# Mutating a nanobody against a Gemmobacter DUF6950 protein

The target is a DUF6950 family protein from Gemmobacter.

Target sequence: MADCSTGPHDHGAAEVVIDHVLAVMRGPIVMGVSDCCPAACDVFHRLHGVDPMAPLRGRYSTAIGAALIIARAGGFEALADDLAERAGLARCGWQPGALATAVMPTGPALVVGLDQPGWWAGRCEGGYQILRDVGRIWSKP

Starting nanobody, numbered sequentially rather than by an antibody scheme: EVQLVESGGGLVQAGGSLRLSCVASGITIKNHFMAWYRQPPGNERDWVATIYLEDLNYADSVKGRFTVSRDNAKNTLYLQMNSLEPEDTATYYCWDYKYDIWGQGTLVTVSS

Every structure and outcome described here is a computed prediction, and none has been measured.

## CDR1, CDR2 and the start of CDR3

Round 1. Is the binder variant F33→Y/T50→V predicted to improve on the starting design, our baseline?

No, it is a step backward. In the baseline, F33 of CDR1 lies against I64, A67, L68 and A71, a nonpolar face of a target helix, while T50 of CDR2 also meets the target's L68. The variant cannot be placed reliably, so its contacts are unknown. Tyrosine may bring a hydroxyl to a surface with no partner for it, but the valine could equally be responsible.

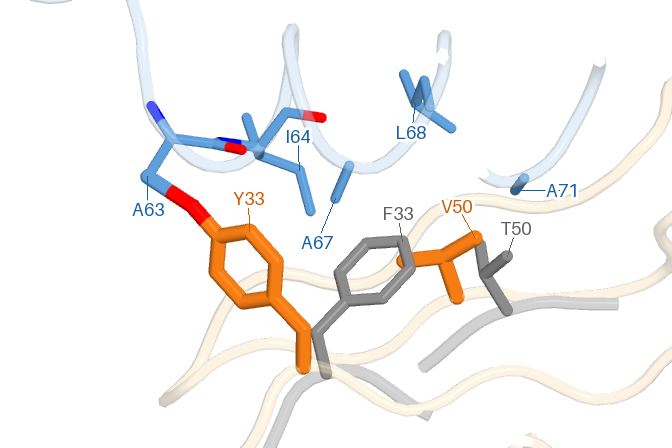
F33→Y/T50→V beside target I64, A67, L68 and A71, with old side chains in gray, new ones in orange and target residues in blue. In every panel, a dashed line is a polar contact in that particular model; the text counts only contacts that most of the models share.

Round 2. Does F33→L/Y52→R weaken the modelled interaction between binder and target?

Yes, it is predicted to weaken it. The binder's F33 and Y52 both rest on target I64, and this pair removes both rings. Leucine offers less surface than phenylalanine, and arginine puts a charge beside a hydrophobic side chain. Either could hurt, though the variant has no dependable structure to check.

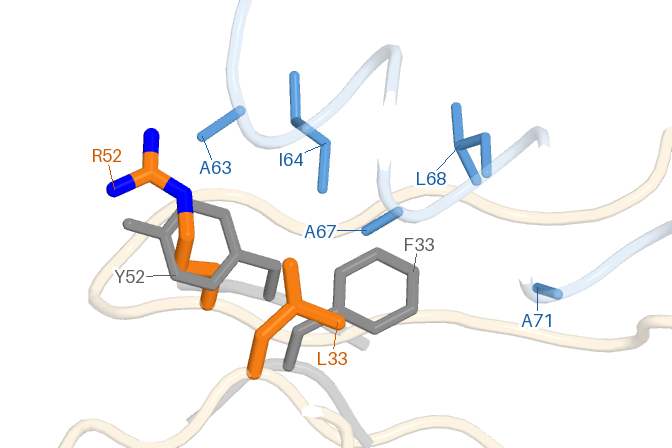
F33→L/Y52→R with target I64, A67, L68 and A71.

Round 3. Would Y52→E/W95→F be considered an affinity-maturing change?

No, predicted affinity erodes. The baseline's W95, in CDR3, spreads over target I70, A71 and G75, and a smaller phenylalanine may not span that patch. Glutamate is also an unlikely partner for target I64. Where the new side chains sit is uncertain, and their effects cannot be separated.

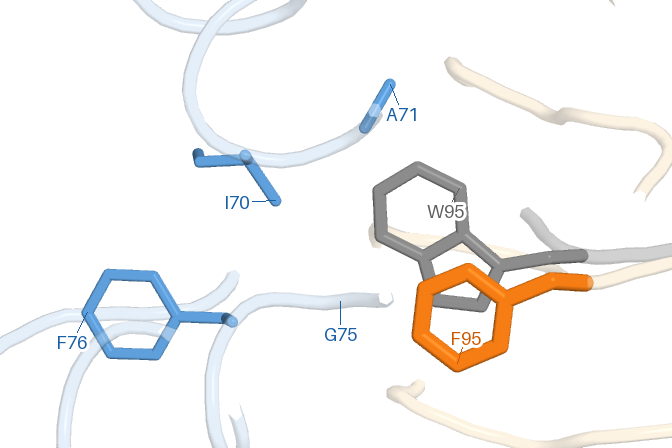
W95→F with target I70, A71, G75 and F76.

Round 4. Rank T50→P/Y52→F against the baseline: which is expected to bind more strongly?

The baseline is predicted to be stronger. Its T50 and Y52 touch target L68 and I64 respectively, whereas the variant finds no clear placement. Phenylalanine removes only a hydroxyl, but proline removes a backbone hydrogen-bond donor and can distort a strand. That makes proline the likelier culprit on chemical grounds alone.

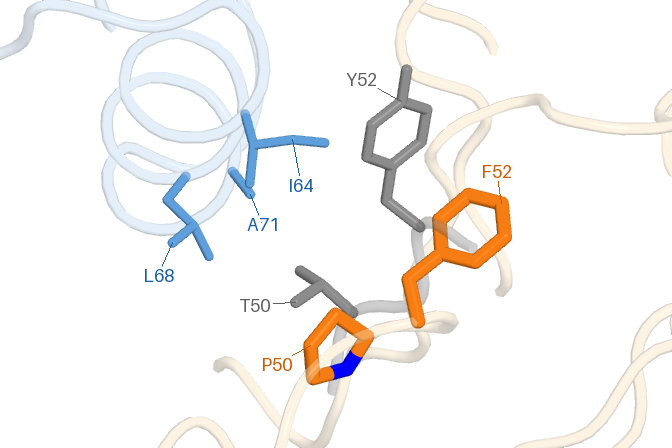
T50→P/Y52→F with target I64, L68 and A71.

Round 5. Is F33→V/D55→W predicted to be an improvement on the baseline?

No, it fares worse. Valine is probably too short to cover the helix face as the binder's F33 does. The binder's D55 has no lasting contact with the target, and with the variant's position unresolved, nothing shows that a large tryptophan creates one.

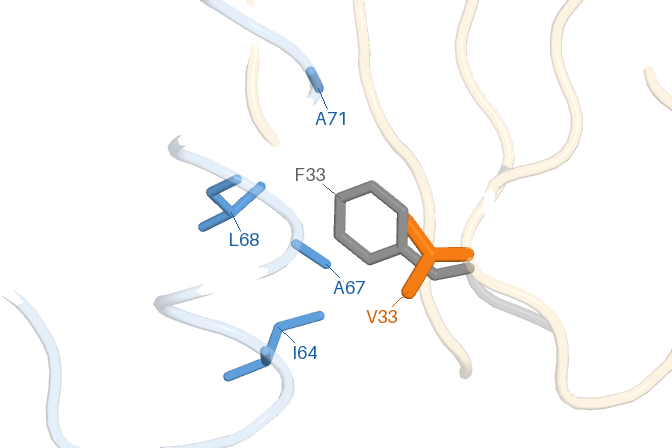
F33→V with target I64, A67, L68 and A71.

Round 6. Does Y52→F/Y97→K loosen the binder's predicted hold on the target?

Yes, the computed interaction weakens. The baseline's Y97 sits against target A67, I70 and P108, bridging the helix and a neighbouring strand. The variant's own contacts are unclear, but a charged lysine plausibly suits this nonpolar site poorly. Y52→F has now appeared in two losing pairs without being tested alone, so it may contribute too.

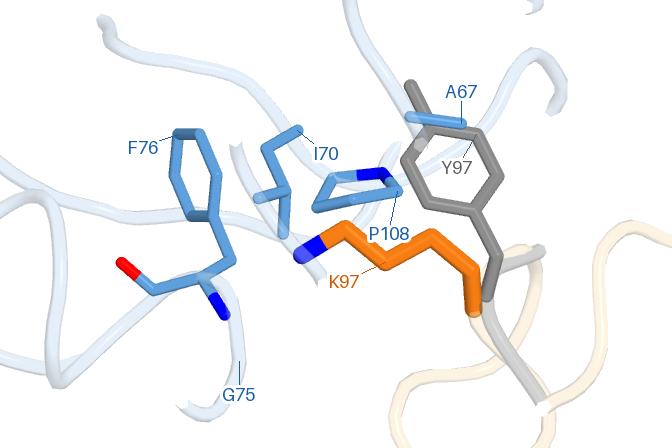
Y97→K, with the variant laid onto the earlier design's pose, near target A67, I70 and P108.

## The rim and the helix face

Round 7. Would Y99→E count as affinity maturation?

No, predicted affinity stays about flat, and the mutation is not kept. The binder's Y99 only grazes target V103, and glutamate makes no persistent contact. That so different a side chain matters so little suggests that this position contributes little to the interface.

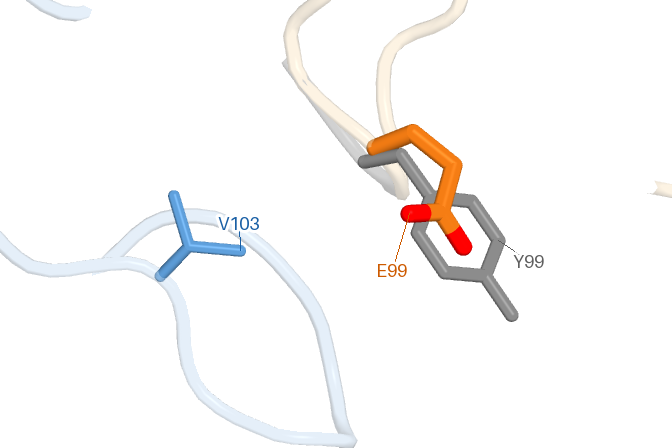
Y99→E with target V103.

Round 8. Which should bind more strongly, D55→F or the baseline?

The prediction favors the baseline. The binder's D55 has no steady target contact to lose, and the variant cannot be positioned with confidence, so contacts do not explain the result. Aspartate may support the shape of CDR2, or a bulky aromatic may be awkward there. Either reading means that D55→W could have shared the blame in round 5.

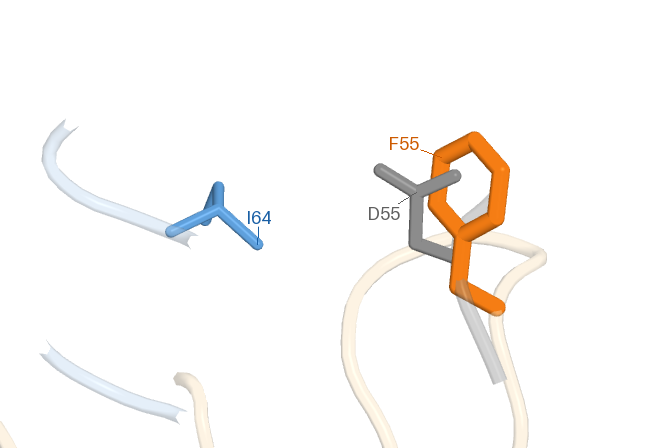
D55→F with target I64.

Round 9. Does the prediction place F33→Y/W95→I ahead of the baseline?

No, it falls behind. The binder's F33 and W95 both press on target A71, whose small side chain lets large rings approach the helix closely. Adding a hydroxyl to one ring and replacing the other with isoleucine may spoil that fit, although the variant's geometry is too uncertain to confirm it.

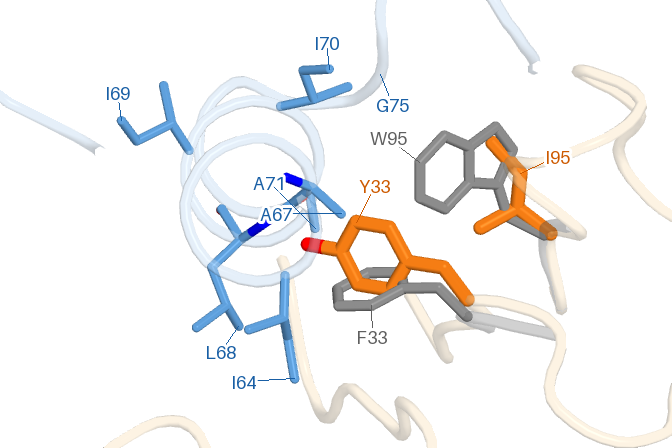
F33→Y/W95→I, overlaid on the earlier design's pose, with target I64, A67, L68, I70, A71 and G75.

Round 10. Does N57→V/Y99→M weaken the interaction?

Yes, the modelled interaction is weaker. Both binder residues are peripheral: N57 brushes target L68 and R72, and Y99 brushes target V103. These faint contacts do not account for the loss, and the variant gives no trustworthy arrangement. Since position 99 tolerates glutamate, suspicion leans toward N57→V, but methionine is not cleared.

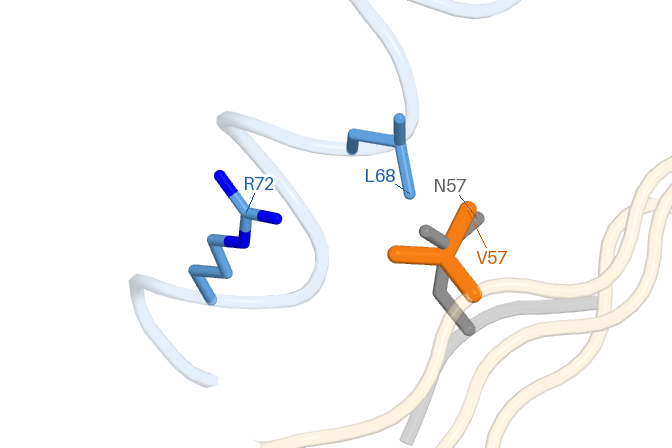
N57→V with target L68 and R72.

Round 11. Would N31→D/F33→L be expected to mature affinity?

No, computed affinity drops. The binder's N31 does not consistently reach the target, while F33 covers the helix face. The variant's placement is unsettled, but leucine at 33 also features in the loss of round 2, which points toward a need for the ring. An effect of the added negative charge remains possible.

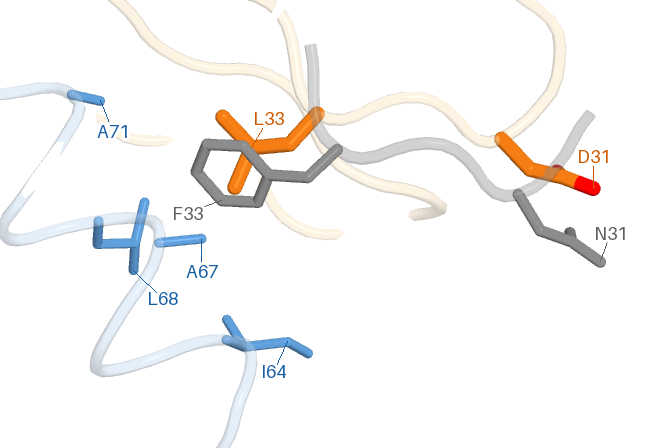
N31→D/F33→L with target I64, A67, L68 and A71.

## CDR3 and its neighbours

Round 12. How does D100→G rank against the baseline in predicted binding strength?

They look equivalent, so the starting design stays. The binder's D100 lightly touches target F76, E77 and V103. Glycine removes a negative charge near the negative E77, which might help, but it also adds flexibility and offers no side chain. The variant has no well-defined pose, so any such trade-off is conjecture.

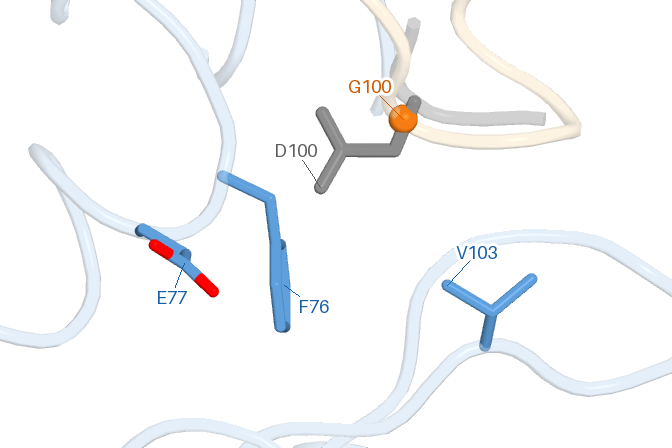
D100→G with target F76, E77 and V103.

Round 13. Is D100→N predicted to improve on the baseline?

Yes, by a large margin, and it becomes the new baseline. Where the binder's D100 merely skims target F76, E77 and V103, N100 forms a hydrogen bond to E77. Asparagine is nearly the same size as aspartate, but its neutral amide can donate a hydrogen bond to a carboxylate. Glycine also removes the charge and gains nothing, so the benefit probably depends on replacing a likely repulsion with a matching polar partner.

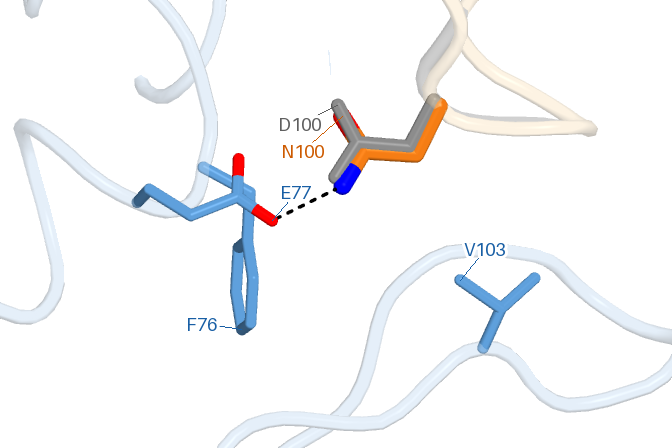
D100→N with target F76, E77 and V103.

Round 14. With N100 in place, does Y99→N weaken the interaction?

No, the predicted interaction is essentially unaffected, and the baseline keeps Y99. Asparagine makes the same glancing contact with target V103 as tyrosine. Elsewhere, the binder's W102 loses its contact with target G74, at no evident net cost. As in round 7, the ring at 99 seems dispensable.

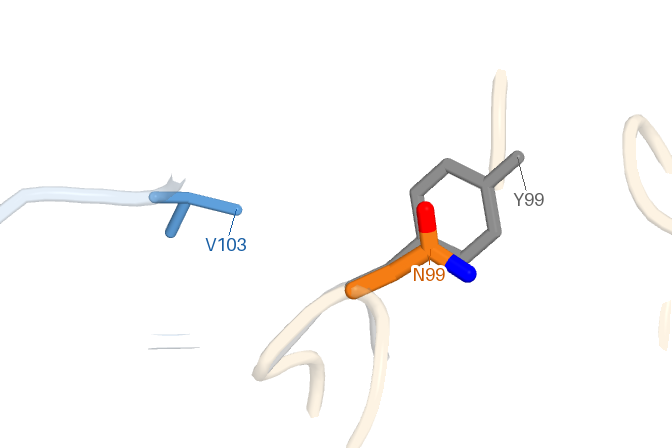
Y99→N with target V103.

Round 15. Would F33→M/K98→R be an affinity-maturing change?

No, predicted affinity falls sharply, and the pair is discarded. In the baseline, F33 lies on the helix, while K98 skirts target V103, M104, P105, G107 and P108. Flexible methionine may be a poor substitute for a rigid ring, and arginine keeps the charge but has a bulkier end. No reliable pose is available to decide between them, though every variant that replaces F33 has lost ground.

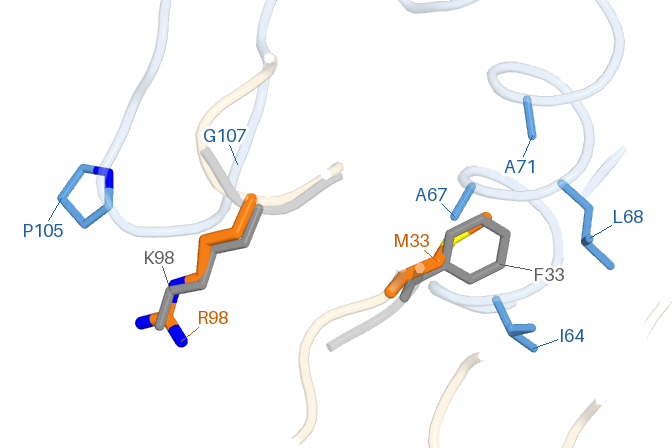
F33→M/K98→R with target I64, A67, L68, A71, P105 and G107.

Round 16. Rank Y52→H/Y97→L against the baseline: which is predicted to bind more strongly?

The variant appears stronger and becomes the baseline. Its H52 still rests on target I64, and L97 meets target A67, I70 and P108 just as tyrosine did. The binder's W95 also regains a contact with target G75 that was present in the starting design. Leucine may fit the nonpolar site better than tyrosine, without the charge of the lysine in round 6, while histidine keeps a flat ring at 52. Neither mutation is tested alone, so the gain belongs to the pair.

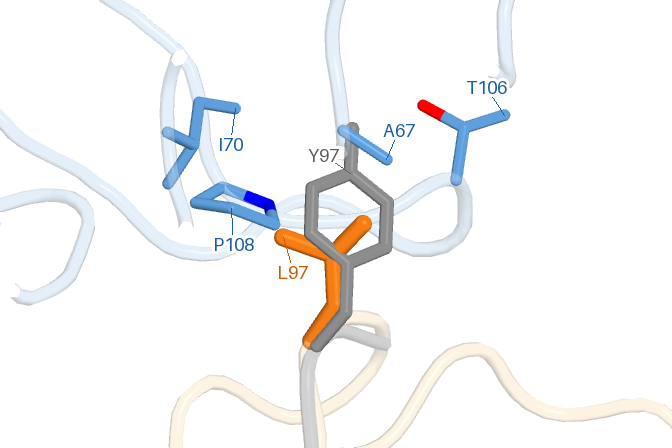
Y97→L with target A67, I70, T106 and P108.

## The whole interface

The best design carries Y52→H/Y97→L/D100→N. It is predicted to be far better than the start, with moderate confidence in its modelled interface.

Final sequence: EVQLVESGGGLVQAGGSLRLSCVASGITIKNHFMAWYRQPPGNERDWVATIHLEDLNYADSVKGRFTVSRDNAKNTLYLQMNSLEPEDTATYYCWDLKYNIWGQGTLVTVSS

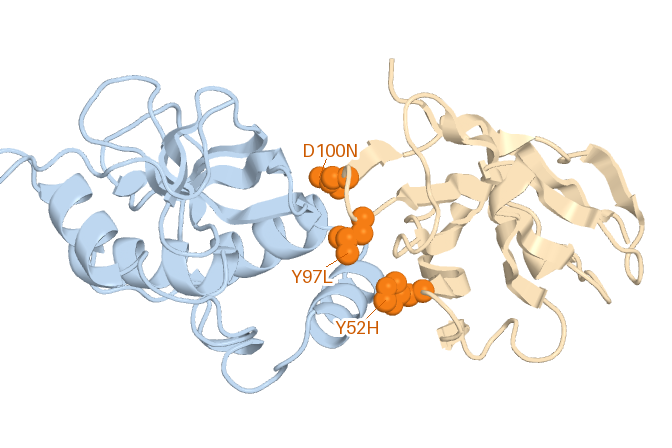
The final complex, with the target in pale blue, the binder in pale orange and side chains that differ from the start as orange spheres.

The predictions favor a binder that covers the target's helix from I64 to R72 with largely nonpolar surface. The binder's F33 lies on target A67, L68 and A71, and its W95 on target I70, A71 and G75. The framework takes part too: Y37 hydrogen-bonds to the backbone of target A71, W47 meets target R72, and W102 meets target G74. These framework residues are never mutated, so their importance is inferred from contacts alone.

Around that core, the favored binder has a ring such as histidine at 52 against target I64, together with leucine at 97 between the helix and target P108. The clearest single lesson is asparagine at 100, a neutral hydrogen-bond donor for target E77 that also touches P108 in the final design. Binder position 99 tolerates polar replacements but gains nothing from them.

The predictions argue against aspartate at binder position 100 and a bulky aromatic at 55. On the weaker evidence of paired mutations, they also discourage replacing F33, shrinking W95, altering T50 or N57, and putting charged side chains at 52 or 97.